Interviewer: The target is a cation transporter dimerization domain-containing protein from an unclassified Pseudoalteromonas, possibly just one domain of it: APHKETQERIKQSLNEFPEVNGIHHMHFWSLDGERHVLTAHLELSDNFDVKELIKLKQEVAAKLSSYHLSHTTIEFEFLNENCRDEAE

The binder is a nanobody, numbered sequentially, and starts as: QVQLVESGGSLVQPGGSLRLSCAASGRTSSLSDMGWFRQAPGKEREFVAAIDLSYGFTNYADSAKGRFTLSRDNTKNTVYLQMNSLKPDDTAVYYCAALRKDRSSTKARAYAYWGQGTQVTVSS

Modelled complex:
Amino acid sequence: APHKETQERIKQSLNEFPEVNGIHHMHFWSLDGERHVLTAHLELSDNFDVKELIKLKQEVAAKLSSYHLSHTTIEFEFLNENCRDEAE
Amino acid sequence: QVQLVESGGSLVQPGGSLRLSCAASGRTSSLSDMGWFRQAPGKEREFVAAIDLSYGFTNYADSAKGRFTLSRDNTKNTVYLQMNSLKPDDTAVYYCAALRKDRSSTKARAYAYWGQGTQVTVSS
Repeated sequence: APHKETQERIKQSLNEFPEVNGIHHMHFWSLDGERHVLTAHLELSDNFDVKELIKLKQEVAAKLSSYHLSHTTIEFEFLNENCRDEAE
Repeated sequence: QVQLVESGGSLVQPGGSLRLSCAASGRTSSLSDMGWFRQAPGKEREFVAAIDLSYGFTNYADSAKGRFTLSRDNTKNTVYLQMNSLKPDDTAVYYCAALRKDRSSTKARAYAYWGQGTQVTVSS
């Protein structure tokens, strides 16, 4: 899709959160040339409690609202979770 | 099994320019981004710039914007940091770093591979 620049802007926006160590498995595509879907895993910098996670989820949704996405799926990865792609 | 080797660090006068290089070897197809961090004495390692090895998009820290340019060679195994208008505040050890495939970050903790560092000193 011709939206690689938008994908990059989204990456930069998400990486600005101090709670986010990094973005993993980000996919951004068009369903029909007008509607866009974003999926991404956010690696968290700490083991935040439920109240903090709800707040972060709301802040992330607010940040992403300016990109006019029809569907967004954000998964949080916690500090003690194994990353399957880190094997040698 | 990725090795990163920096070069190009030197002593330069304020206002001068310097070009750093970082060559990656080993399983470089496993990398998504390469970039640079720096660490001044008594400070934490800070993000400077990174380039997406697949598409060439760059991301710069605010302190680097307008003065530093990150680029890559045709093989995509070597990246260059062109530093212009250098200031004493740019004095630091500069580290090349790389992310594993399918990742994006401006945080040092997320970077899997690191060079040994190259000293940049800006002083008259």

Where does it sit?

Designer: CDR2 lies against a target helix bearing K4, E5, E8 and Q12. CDR3 reaches the target's N15, the loop after it, the strand at N21 and I23, and E86. All structures and binding effects here are computed predictions, not measurements.

Interviewer: What do F57Y and T106H do?

Designer: Predicted binding is weaker. In CDR2, F57 rests against the target's K4, E5 and E8, while tyrosine keeps only E8. In CDR3, histidine presses on the target's N15, which threonine only grazes. Either swap could be responsible.

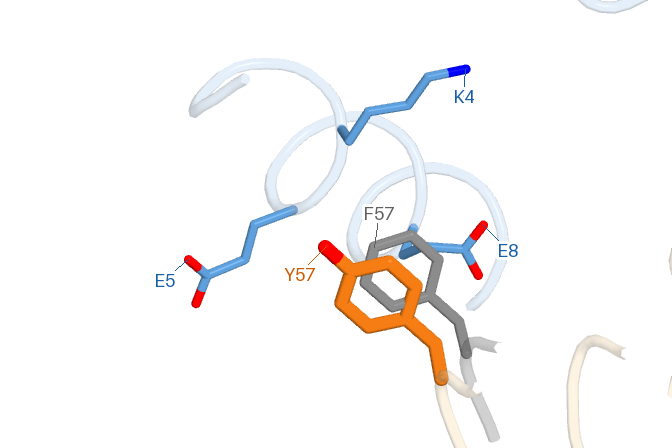
F57Y near the target's K4, E5 and E8, with the old side chain gray, the new one orange and target residues blue. Only one of the repeated predictions is pictured each time, with dashes for its possible hydrogen bonds; the description keeps to bonds found in a majority of the models.

Interviewer: And F57K with R103S?

Designer: They are expected to reduce affinity sharply, and no reliable complex emerges. The binder gives up both an aromatic ring against the helix and R103's salt bridge to the target's E86.

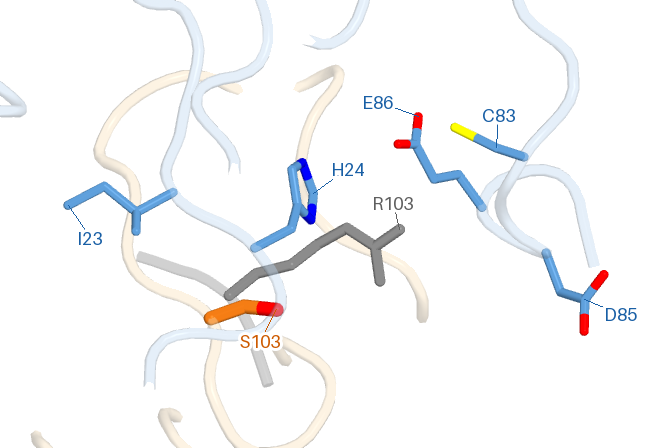
R103S near the target's I23, H24 and E86.

Interviewer: What about K107I?

Designer: Predicted binding is much weaker, with no trustworthy placement. K107 hydrogen-bonds to the target backbone at N15, F17 and V20, and lies against N21. Isoleucine's side chain cannot donate those bonds, which probably explains the loss.

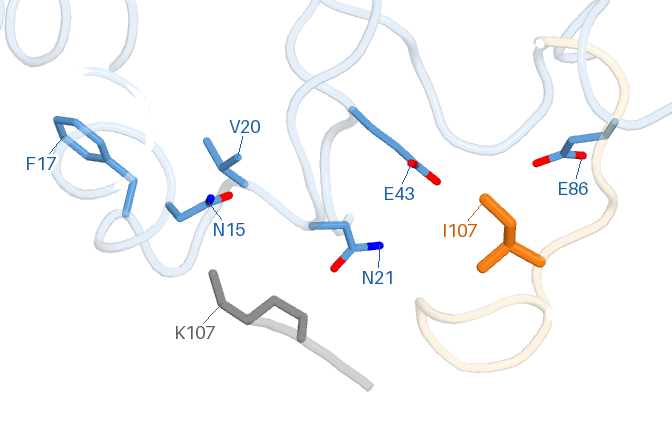
K107I overlaid on the earlier pose, by the target's N15, F17, V20 and N21.

Interviewer: How do D102N and K107N fare?

Designer: They are expected to hurt badly, leaving the pose uncertain. D102 only brushes the target's I23 through H25. Asparagine at 107 is polar but lacks lysine's reach and charge, so I suspect that swap.

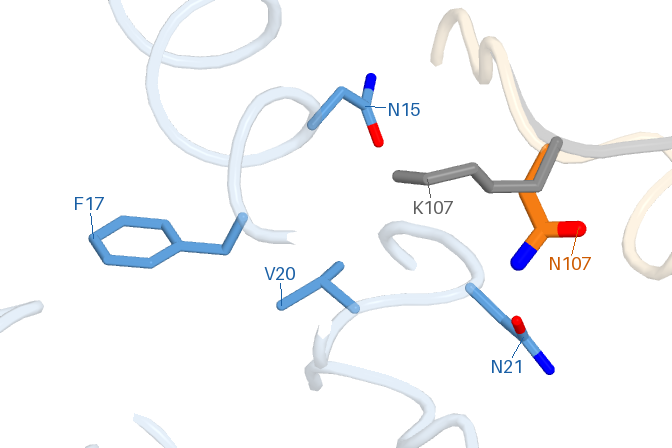
K107N overlaid on the earlier pose, by the target's N15, F17, V20 and N21.

Interviewer: Take D52N with F57D.

Designer: Predicted binding is reduced. N52 removes a like charge near the target's E8 but makes no lasting contact. D57 forms salt bridges with the target's K4 and K11, yet puts negative charge beside E8 again. The binder's Y55 and N59 also lose their helix contacts. The bridges apparently cannot offset the lost packing.

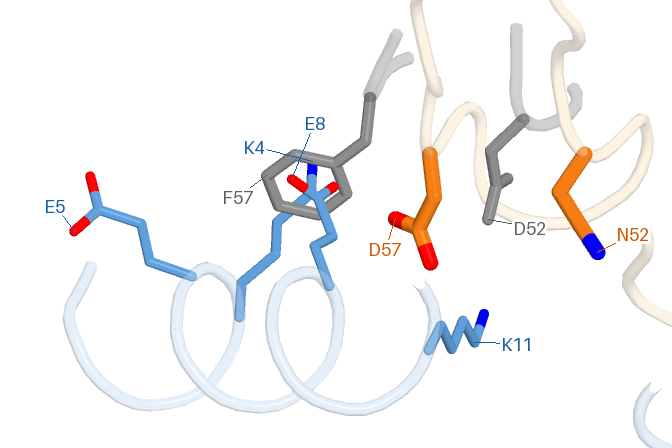
F57D and D52N by the target's K4, E5, E8 and K11.

Interviewer: What happens with Y55D and R109N?

Designer: Predicted binding is stronger, making this the best design so far. Y55 hydrogen-bonds to and leans on the target's K4; aspartate forms a salt bridge instead, despite nearby E8. Position 109 hardly meets the target with either residue. The bridge is a plausible cause, but the swaps come together.

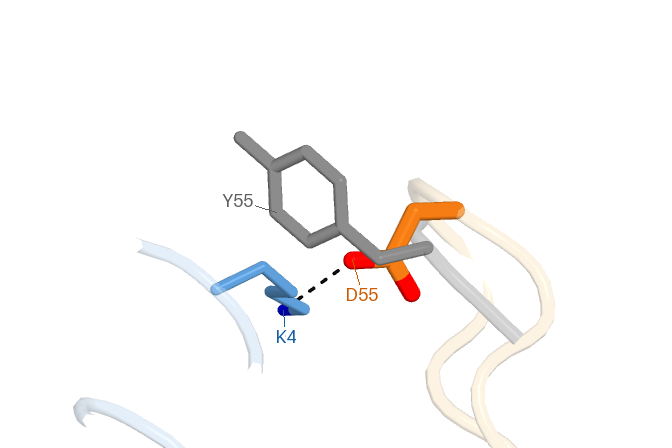
Y55D beside the target's K4.

Interviewer: And N109I on that design?

Designer: Predicted binding is essentially unchanged. Isoleucine settles against the target's N21, which asparagine only skims, and the binder's D52 gains a bridge to K11. The added contacts bring no clear benefit, so N109 stays.

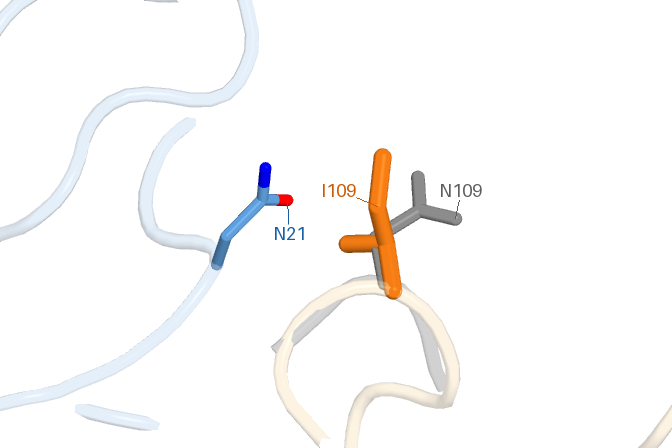
N109I beside the target's N21.

Interviewer: What of D55Q with S105L?

Designer: A large drop in affinity is expected, and the binder finds no convincing position. Glutamine lacks the charge to bridge to the target's K4. S105 hydrogen-bonds to the backbone of the target's N21, where leucine brings bulk and no hydroxyl. Both could matter.

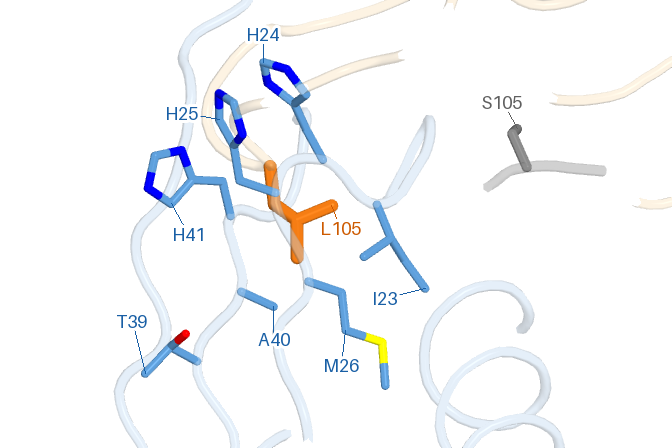
S105L overlaid on the earlier pose, near the target's I23, H24 and H41.

Interviewer: How does A110S do?

Designer: It is expected to enhance affinity and is carried forward. Alanine in CDR3 simply rests against the target's N21, whereas serine hydrogen-bonds to E43. A small hydroxyl seems well suited to that carboxylate.

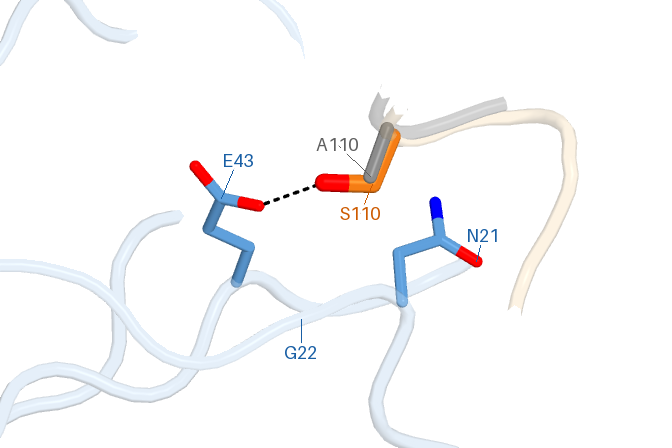
A110S by the target's N21, G22 and E43.

Interviewer: And S104W?

Designer: Predicted binding is improved, giving a new best design so far. Serine's hydrogen bond to the target's N15 goes, but tryptophan spreads across K11, Q12 and N15 and keeps the backbone pairing with I23. The binder's R103 also gains a bridge to the target's E77. The broad ring probably helps by covering more helix.

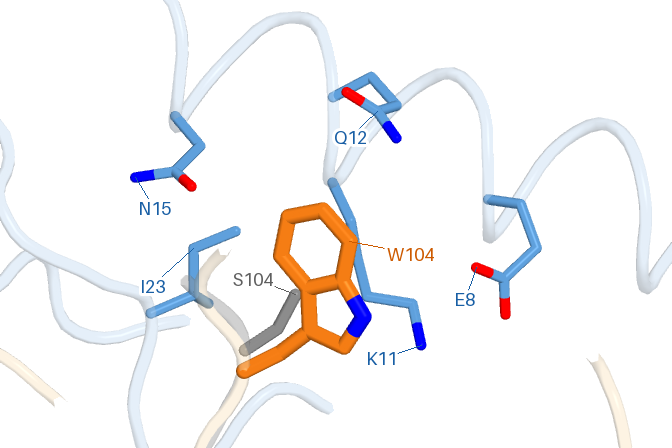
S104W among the target's K11, Q12, N15 and I23.

Interviewer: What does F57Y do alone?

Designer: It leaves predicted binding about the same, so F57 stays. Both rings lie against the target's K4 and E8. That casts suspicion on T106H in the first step, although the surrounding design has changed.

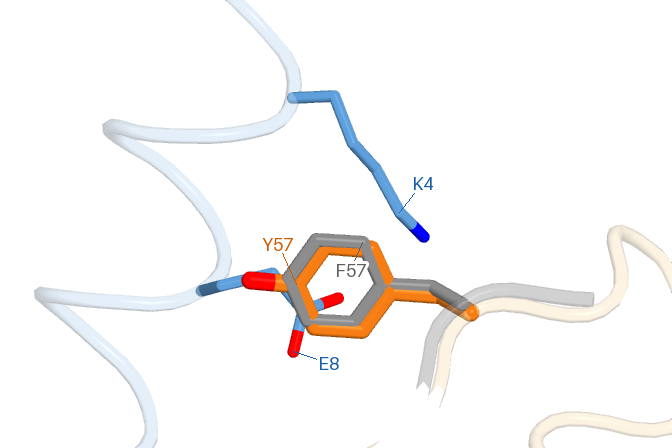
F57Y beside the target's K4 and E8.

Interviewer: Consider R103Y with W104S.

Designer: Predicted binding is far weaker. Tyrosine still touches the target's H24 and E43 but loses arginine's salt bridges to E43 and E77. Serine keeps the backbone pairing with I23 but gives up tryptophan's packing on Q12 and N15. Each loss likely contributes.

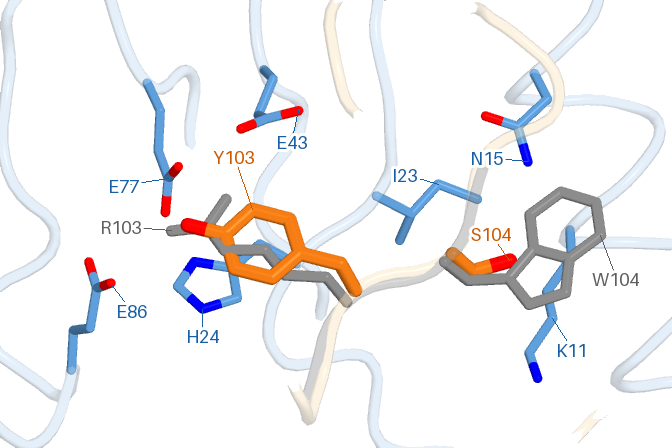
R103Y and W104S near the target's K11, N15, H24, E43 and E77.

Interviewer: And F57Y with R103L?

Designer: The pair is expected to reduce affinity greatly. F57Y alone makes little difference, which points to R103L. Leucine lies along the target's G22, I23, H24 and E43, but the salt bridges vanish, as do the binder's hydrogen bonds from D102 to H25 and S110 to E43. This acidic patch seems to need positive charge.

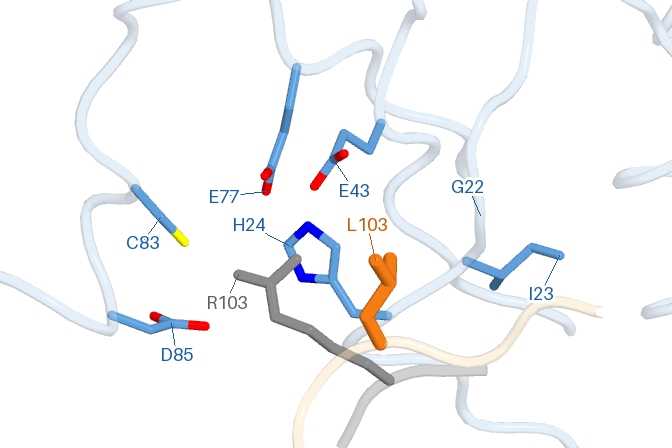
R103L by the target's G22, I23, H24, E43 and E77.

Interviewer: What about K107R?

Designer: It is expected to hurt. Arginine keeps the backbone bonds to the target's N15 and F17 but loses V20, and the binder's R103 and S110 lose their links to E77 and E43, respectively. The charge is retained, so lysine's compact tip probably fits this loop better.

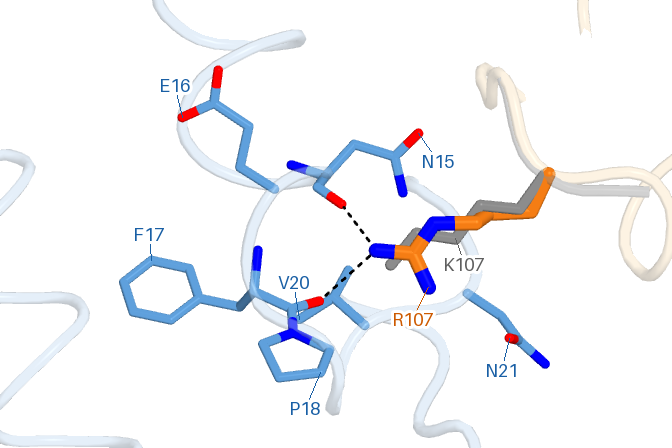
K107R by the target's N15, F17, V20 and N21.

Interviewer: How about F57W with T106K?

Designer: Together they are expected to help, and both join the best design so far. Tryptophan adds the target's E5 to the packing on K4 and E8, and the binder's N59 gains a hydrogen bond to E8. K106 keeps the backbone bond to the target's N15 but loses threonine's side-chain bond. This step cannot separate their effects.

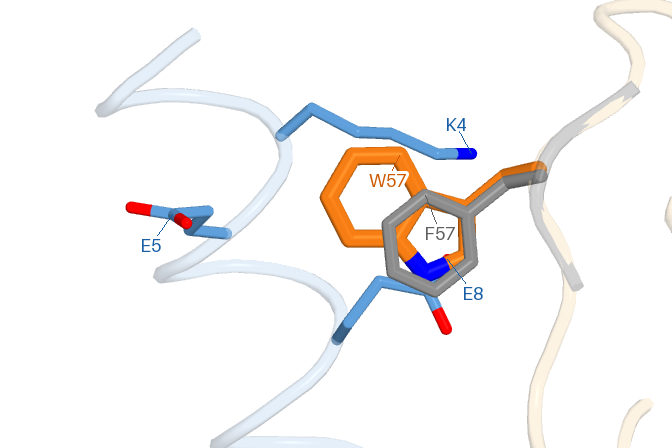
F57W against the target's K4, E5 and E8.

Interviewer: And K107L?

Designer: Predicted binding is drastically reduced, with no dependable pose. Like isoleucine, leucine offers no side-chain donor to the target backbone at N15, F17 and V20, and hydrophobic bulk appears to be no substitute.

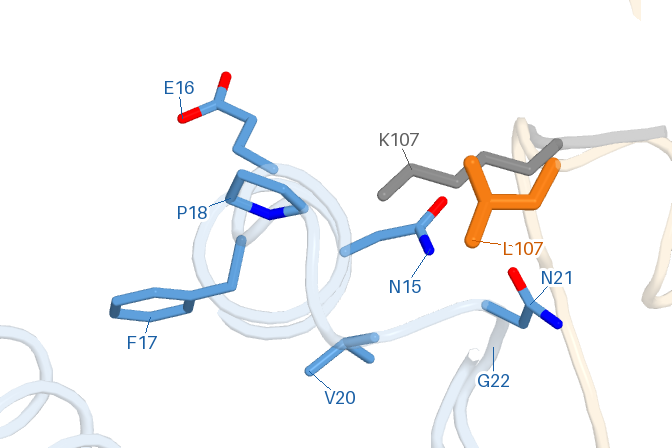
K107L overlaid on the earlier pose, by the target's N15, F17, V20 and N21.

Interviewer: What does W57F do?

Designer: Predicted binding holds about level, so W57 stays. Phenylalanine loses the target's E5 but keeps K4 and E8. The earlier gain therefore probably owes more to T106K, though its contacts don't show why.

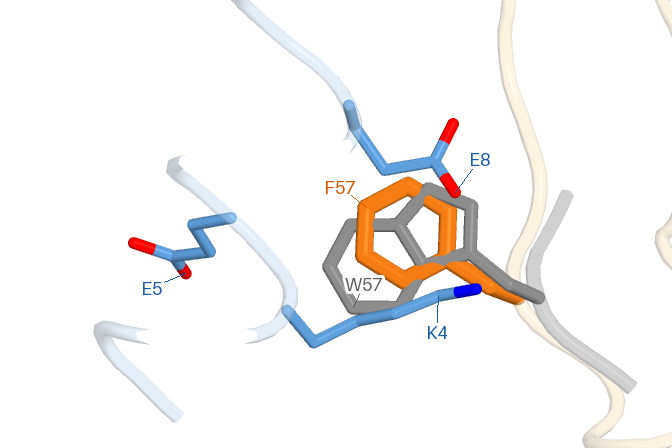
W57F against the target's K4, E5 and E8.

Interviewer: Which design is best overall?

Designer: The one carrying Y55D, F57W, S104W, T106K, R109N and A110S. Its modelled interface is confident, and its predicted binding is far stronger than at the start. Its sequence is: QVQLVESGGSLVQPGGSLRLSCAASGRTSSLSDMGWFRQAPGKEREFVAAIDLSDGWTNYADSAKGRFTLSRDNTKNTVYLQMNSLKPDDTAVYYCAALRKDRWSKKANSYAYWGQGTQVTVSS

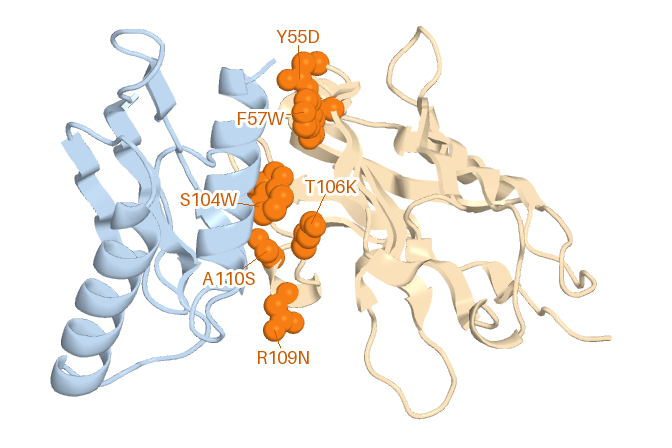
The final complex, with the target pale blue, the binder pale orange and side chains that differ from the start as orange spheres.

Interviewer: What does this target want from a binder?

Designer: The predictions favor an interface carried mainly by CDR3. They call for lysine at 107 to bond to the target's loop backbone, and arginine at 103 facing its E43, E77 and E86. Tryptophan at 104 covers the helix while its backbone pairs with the target's I23, and serine at 110 reaches E43. The favored design also keeps S105 bonded to the target's N21 backbone and has lysine at 106, whose role is less clear.

In CDR2, they favor an aromatic ring at 57, with little preference for which, and probably aspartate at 55 opposite the target's K4. They argue against replacing K107, even with arginine, or removing the charge at 103. Charged residues at 57 also look unfavorable, though they appear only alongside other swaps. Extra packing is not expected to make up for lost salt bridges at this target's acidic patch.